We start with a helical minibinder of 63 residues, lying against the strands and loops of its target, an immunity MXAN-0049 domain-containing protein from Gimesia. Every structure and binding effect here is computed, not measured.

Here is the target: MRHIAMLIPTDSDSTPSIDEDKSQIEWDKLNINYWIYGSGPVSPDISPNQIAVVNHPDATNWDFYFISNAWGIFSEKLTELVRPYCTGIFDFWPCTLNGAKYFIPRKIGEIDCLDKKLSQEVRYGENVGYSSFVFLEDKLPKSGIFTIPEEDNIFATADVARHILAEKLNGIEIYNAAGNRKTYENIDWDPLW

And here is the starting binder: MELKKLLEILEEPLEEAGEEKIKSMTDEELEEFIFAPLFKLLPRYSPSILFWYVKEVVEYLRS

This is the structural model for those sequences.
């Protein structure tokens, strides 16, 4: 069985996040709904100067600035690392943050690869989630970052997760999608991942 | 989100309920009780991530 990682932003008291009130990002022209959704082409009259502002002005060297659903604004380093693995799932629109080049990911696709028989569903009222995500191996990309129709969590194949871990990026944590909640330092990666 | 932060969010609900009532709840009742005040974290977190937080808190309270 292939191991799949789930990417989750760091979120502590000191974690910077995007200040939507001060940012100058044309979300409607990006066709982004609920922060990271894209559902069509970028509007041709969009400004080339999208500007992100963070709530901690001294925290300008992060690779991942949290917005929602384990996704946010990416450093150029993180973007170029993951771009080869996001074909058909995300594209990236440039913005600036404190004079530096950053990128806004736009969800443009998903993969219907969840094994609903083996995955553990949980319910709290009308809210449905999964305590364990198990995937159909024949539906998985060989290498990739993806989302699923059931939920907007960001998943990665093991090789991509290992690339991300090796770069020691600031602001992103990697968890086992099978429900083993671990931070980057607590994951005991099997060499065969 | 760290367990310490989760417990800070839950401080008032847990104090209002009291130790004896929390102890008397089934695990399912406690999960639902913990989920309610964390509901405001949607849509920032997906339901699955929020459930993982709920399970972590319940494990802590039962330890």
């Amino acid at each position: 069985m292939r191991h799949i990682a789930m990417l989750i932003p760091t979120d502590s008291d000191s974690t910077p996040s995007i200040d939507e009130d001060k940012s100058q990002i044309e979300w409607d022209k990006l066709n982004i709904n609920y922060w990271i959704y894209g559902s069509g082409p970028v509007s041709p009259d969009i400004s080339p100067n999208q500007i992100a502002v963070v709530n901690h002005p001294d925290a300008t060297n992060w690779d991942f600035y949290f917005i929602s659903n384990a996704w946010g604004i990416f450093s150029e380093k993180l973007t170029e690392l993951v771009r080869p693995y996001c074909t058909g799932i995300f594209d990236f629109w440039p913005c600036t943050l404190n004079g530096a080049k950053y990128f806004i990911p736009r969800k443009i696709g998903e993969i219907d690869c969840l094994d609903k028989k083996l995955s553990q569903e949980v319910r709290y009222g009308e809210n449905v989630g999964y305590s364990s995500f198990v995937f159909l191996e024949d539906k998985l990309p060989k290498s990739g970052i993806f989302t699923i129709p059931e939920e907007d969590n960001i998943f990665a194949t093991a090789d991509v997760a290992r690339h991300i871990l090796a770069e020691k990026l600031n602001g992103i944590e990697i968890y086992n999608a099978a429900g083993n909640r671990k931070t980057y330092e607590n994951i005991d990666w099997d060499p065969l991942w | 989100m760290e367990l310490k932060k989760l417990l800070e969010i839950l401080e008032e609900p847990l104090e209002e309920a009291g130790e004896e009532k929390i102890k008397s709840m089934t695990d399912e009742e406690l999960e639902e009780f913990i989920f309610a005040p964390l509901f405001k974290l949607l849509p920032r977190y997906s339901p699955s991530i929020l459930f993982w937080y709920v399970k972590e808190v319940v494990e802590y309270l039962r330890s």

The binder's fourth helix and the loop before it make most of the contacts. Its third helix leans on target Tyr124 and Asn127, and its N-terminal end lies near target Ser12 and Asp13. Each step builds on the best design so far, which I'll call the reference.

We first change Met1 to Ile and Glu31 to Met. Met1 grazes target Asp11, while Glu31 hydrogen-bonds to target Tyr124. The double mutation is predicted to spare affinity, and the reference stays. Ile1 makes backbone hydrogen bonds to target Asp11 and Arg181, while Met31 has no lasting contact, so gains and losses may cancel.

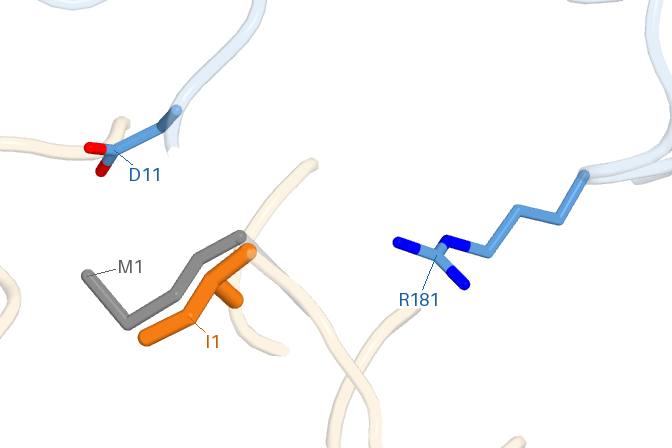
Met1 to Ile near target Asp11 and Arg181, with the old side chain gray, the new one orange and target residues blue. Each close-up shows one of several predicted models, with close polar atoms joined by dashes; only those that persist from model to model count as bonds in the text.

Next comes Ser46 to Leu. This loop serine touches target Glu151 and hydrogen-bonds to target Asn69 and Asn153. Following the change, the target is expected to be bound worse than by the reference. No reliable pose emerges, but leucine may be too bulky and greasy for this polar spot.

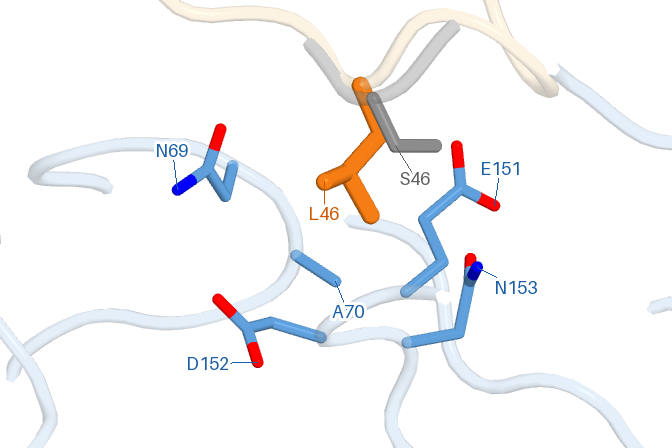
Ser46 to Leu, with target Asn69, Glu151 and Asn153.

Now take Leu42 to Ser with Trp52 to Ile. Leu42, in the loop, has no stable target contact, whereas Trp52 spreads from the fourth helix across target Met6, Phe133, Tyr175 and Arg181. The computed verdict: an impaired binder, with no trustworthy pose. I suspect the loss of the broad ring, though the two changes aren't separated.

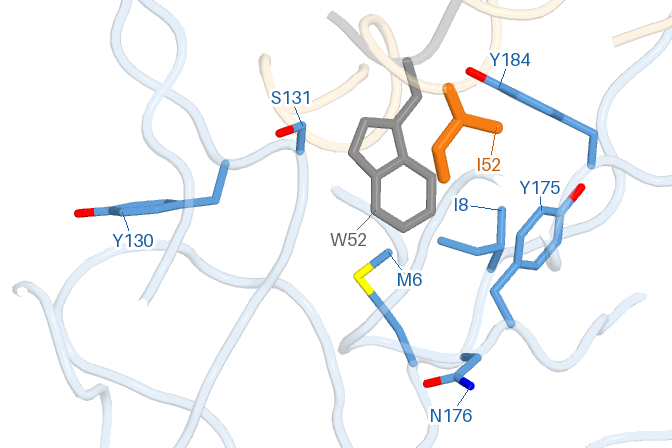
Trp52 to Ile, with target Met6, Ile8 and Tyr175.

On the same helix, we change Ser48 to Val. The serine hydrogen-bonds to target Glu151 and the backbone of target Tyr130. What this produces is far weaker predicted binding. Valine may fit poorly in this version of the interface, but without a dependable pose the cause stays open.

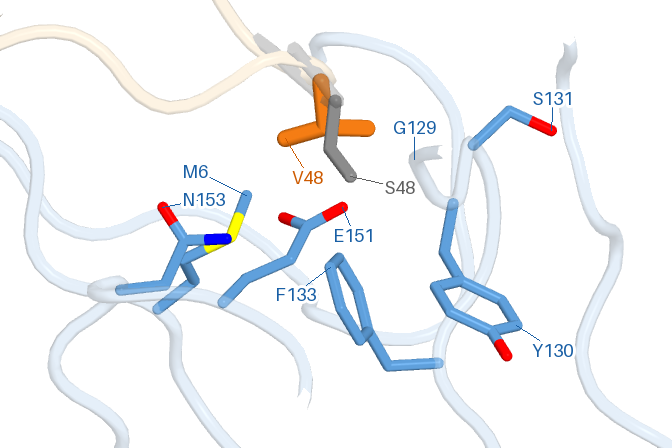
Ser48 to Val, with target Tyr130, Phe133 and Glu151.

The next step pairs Phe35 to Tyr with Pro47 to Ala. Phe35 rests on target Tyr124 and Asn127, and Pro47 on target Glu151. I'd call the pair a loser for predicted binding. The pose is uncertain, and either the added hydroxyl or the missing proline ring could be responsible.

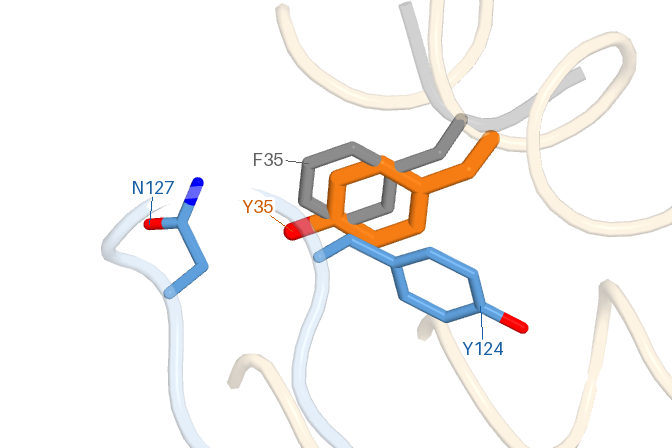
Phe35 to Tyr, with target Tyr124 and Asn127.

What about Glu56 to Asp? The glutamate, on the fourth helix, forms a salt bridge with target Arg181. This variant is likely to bind about as well as the reference, which we keep. The shorter acid makes the same bridge, which probably explains the tie.

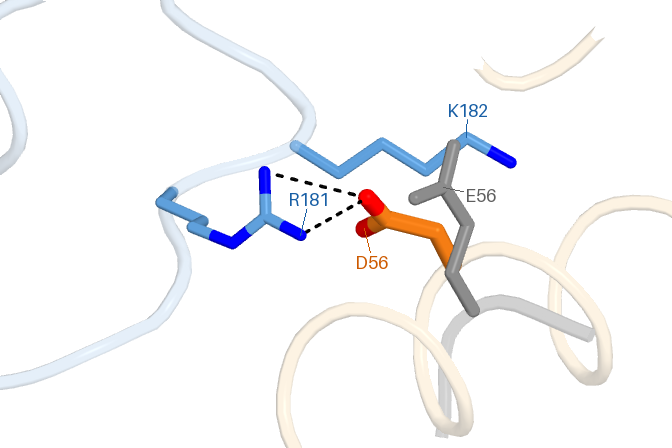
Glu56 to Asp, with target Arg181 and Lys182.

Now we change Phe51 to His, where the ring lies against target Val122, Tyr124 and Ser131. The mutation boosts predicted affinity, giving us a new reference. Histidine keeps those neighbors and adds a hydrogen bond to target Tyr124, while binder Glu31 loses its own. A ring that both packs and bonds seems to suit this partly polar patch.

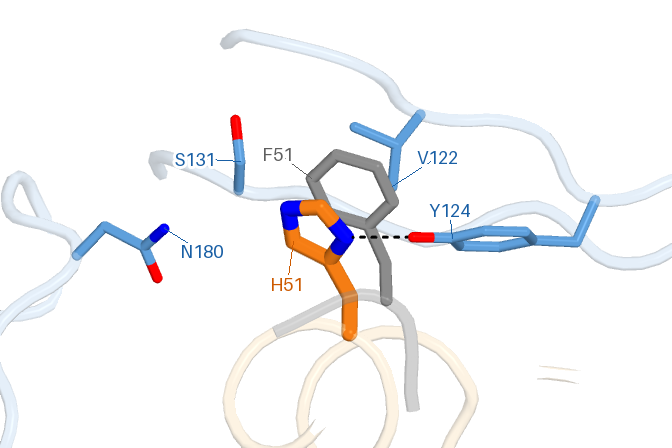
Phe51 to His, with target Val122, Tyr124 and Ser131.

From there we try Pro47 to Ala with Lys55 to Arg. Pro47 now sits on target Val128, and Lys55 has no regular partner. Following these changes, the target is expected to be bound about as well as by the reference, so neither is kept. Ala47 skims target Asn127 through Gly129, and Arg55 brushes target Ser131. Proline itself appears dispensable here.

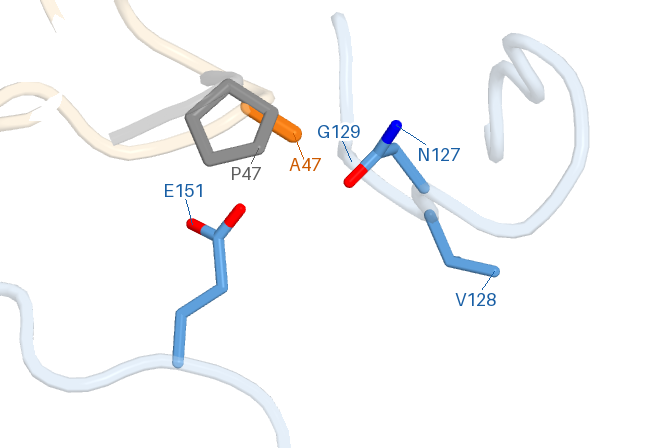
Pro47 to Ala, with target Asn127, Val128, Gly129 and Glu151.

Next are Glu31 to Asp and Ile49 to Met. Glu31 by now only grazes target Tyr124, and Ile49 presses against target Ile8. The computed verdict: an improved binder, and both changes carry forward. Asp31 still just reaches that tyrosine, and Met49 lightly touches target Ile8, Asn69 and Arg181. Elsewhere, binder Glu32 gains a hydrogen bond to the backbone of target Gly125, while binder Lys5 loses its salt bridge to target Asp13. The interface may be resettling, since the new side chains' own contacts don't explain the gain.

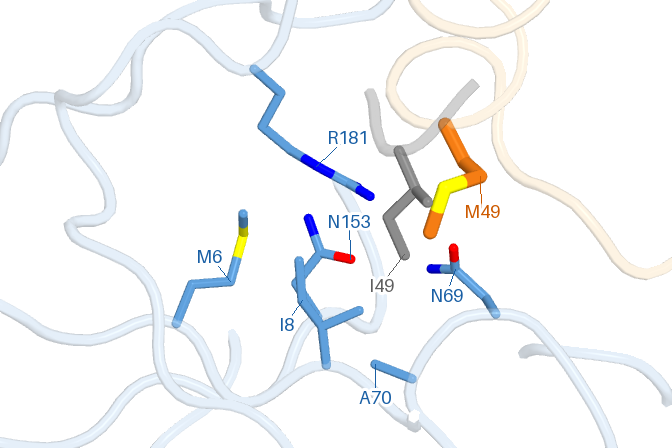
Ile49 to Met, with target Ile8, Asn69 and Arg181.

We then combine Asp31 to Glu with Glu56 to Asp. Asp31 is at the edge of target Tyr124, and Glu56 has no persistent contact in this reference. What the pair produces is essentially unaltered predicted binding, so the reference stands. Asp56 bridges to target Arg181, but binder Glu32 loses its bond to target Gly125, perhaps an even trade.

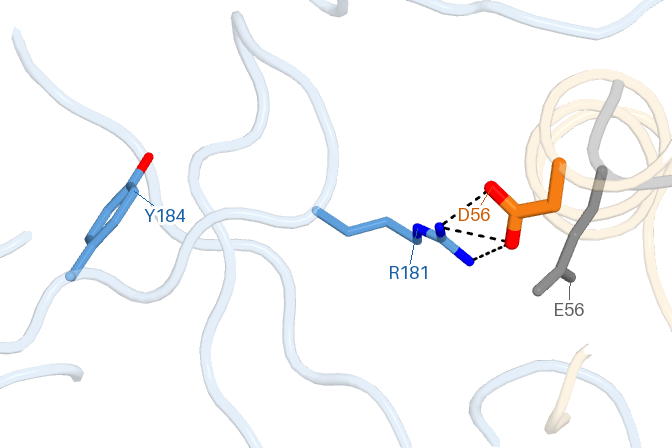
Glu56 to Asp, with target Arg181 and Tyr184.

Now consider Glu2 to Gly with Ser48 to Ile. Glu2 sits against the like-charged target Asp13, and Ser48 still bonds to target Tyr130 and Glu151. I'd call this neutral for predicted binding, and we keep neither change. The backbone of Gly2 bonds to target Asp13, and Ile48 nestles against target Met6 and Ser131. So despite the valine result, a branched, nonpolar residue can fit here. New packing or relief of charge repulsion may compensate, and the surrounding design has changed too.

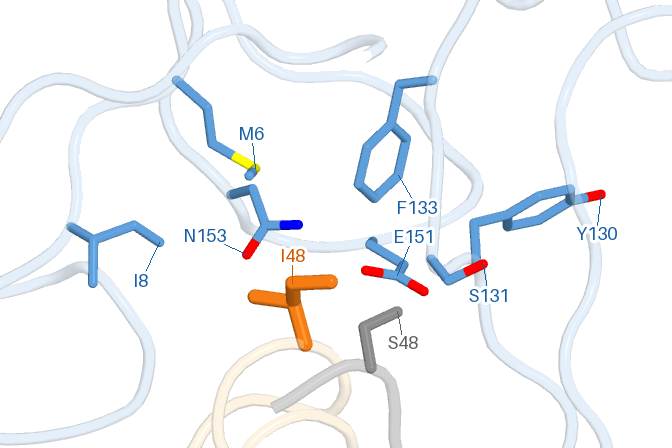
Ser48 to Ile, with target Met6, Ser131 and Glu151.

Another step brings Pro43 to Leu and His51 to Tyr. The loop proline has no steady hold on the target, while His51 touches target Val122 and bonds to target Tyr124. This variant is predicted to bind far less avidly than the reference, and no convincing pose emerges. Tyrosine may be too long where phenylalanine and histidine fit, or the loop may need its proline.

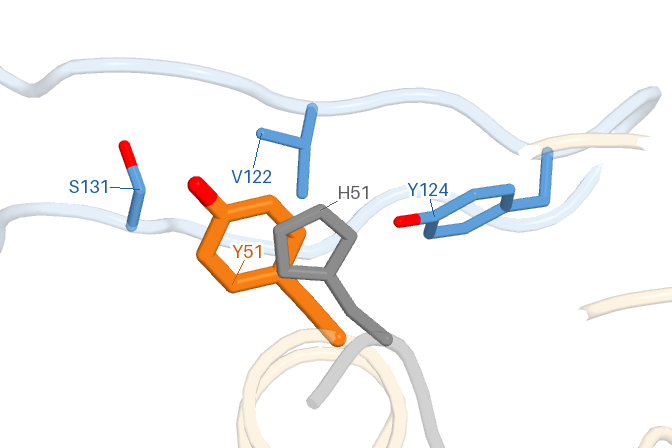
His51 to Tyr, with target Val122, Tyr124 and Ser131.

Next we change Pro47 to Phe, at the start of the fourth helix, where proline rests on target Val128. The mutation boosts modelled affinity and joins the reference. The new ring covers target Val122, Tyr124, Asn127, Val128 and Gly129. It probably helps by burying strand surface that proline and alanine are too small to cover.

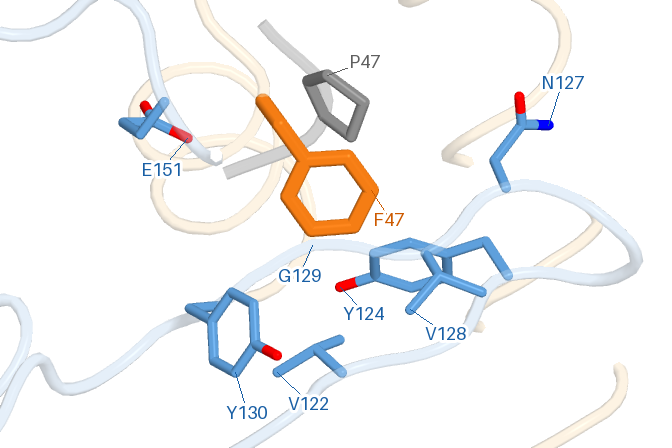
Pro47 to Phe, with target Val122, Tyr124, Asn127 and Val128.

Then come Phe39 to Lys and Glu56 to Asp. Phe39, on the third helix, leans on target Asn127, and Glu56 still lacks a steady partner. Following these changes, the target is expected to be bound better than by the reference, so we keep both. Lys39 stays against target Asn127, Asp56 bridges to target Arg181, and binder Trp52 gains a backbone hydrogen bond to that arginine. Asp56 brings no gain in its earlier appearances, which hints at the lysine or the combination, but nothing isolates either change in this design.

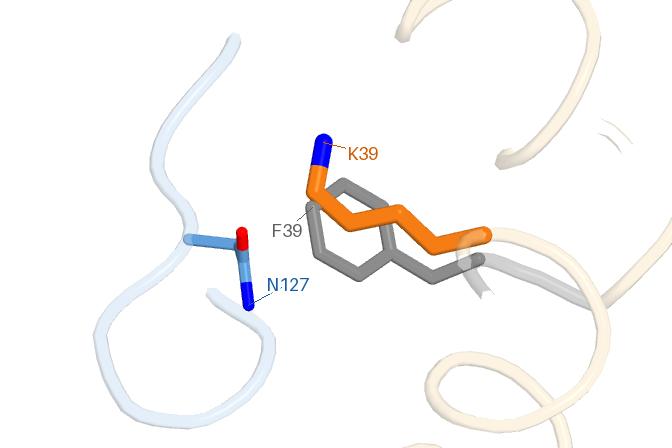
Phe39 to Lys, with target Asn127.

Now we try Lys4 to Arg and Ile22 to Val, on the first and second helices. Neither original residue has a lasting target contact. The computed verdict: an equivalent binder, and the reference stays. Val22 remains out of contact, and Arg4 forms a salt bridge with target Asp13. Binder Glu2 also comes near that aspartate, and the repulsion may offset the bridge.

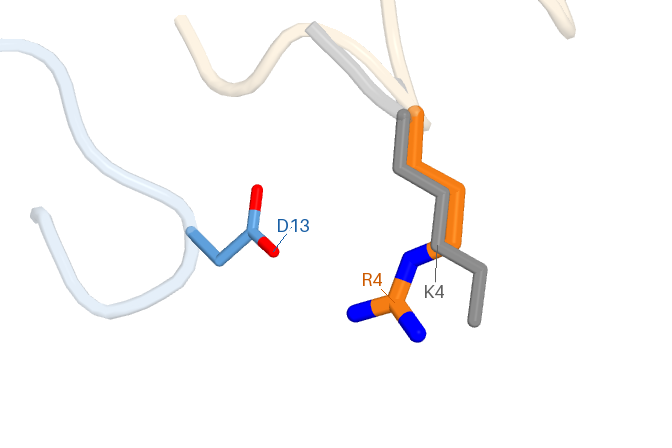
Lys4 to Arg, with target Asp13.

The best design overall therefore carries Glu31 to Asp, Phe39 to Lys, Pro47 to Phe, Ile49 to Met, Phe51 to His and Glu56 to Asp. It is predicted to bind far better than the start, with a confidently modelled interface.

Here is its sequence: MELKKLLEILEEPLEEAGEEKIKSMTDEELDEFIFAPLKKLLPRYSFSMLHWYVKDVVEYLRS

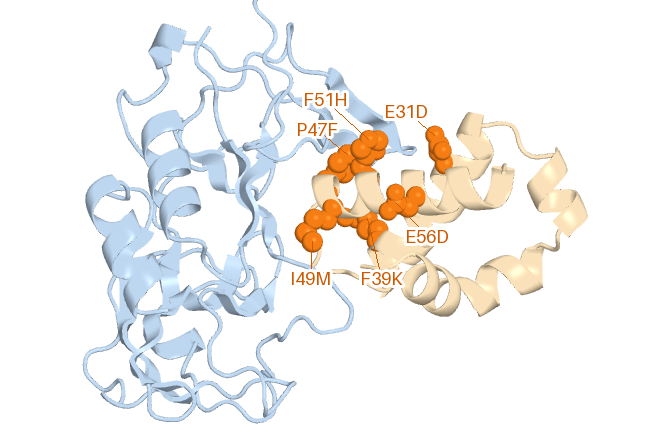
The final complex, with the target pale blue, the binder pale orange and side chains that differ from the start as orange spheres.

So what does this target want? The predictions favor rings around the target's Val122 to Ser131 stretch: phenylalanine at binder position 47 for broad packing, and histidine at 51 to pack and hydrogen-bond with target Tyr124. Those two changes each help when made alone. The predictions also favor keeping a small, polar serine at binder position 46 and, less certainly, Phe35 and the broad Trp52. Binder Asp31, Lys39, Met49 and Asp56 help only as members of pairs, with Asp56 offering an acid to target Arg181.

Serine is the safer choice at binder position 48, although isoleucine is tolerated in one setting. The predictions argue against valine there and against leucine at 46. They also warrant caution with Tyr35, Tyr51 and Ile52 in the binder, along with their companion changes. And a new salt bridge at the rim does not, by itself, assure tighter predicted binding.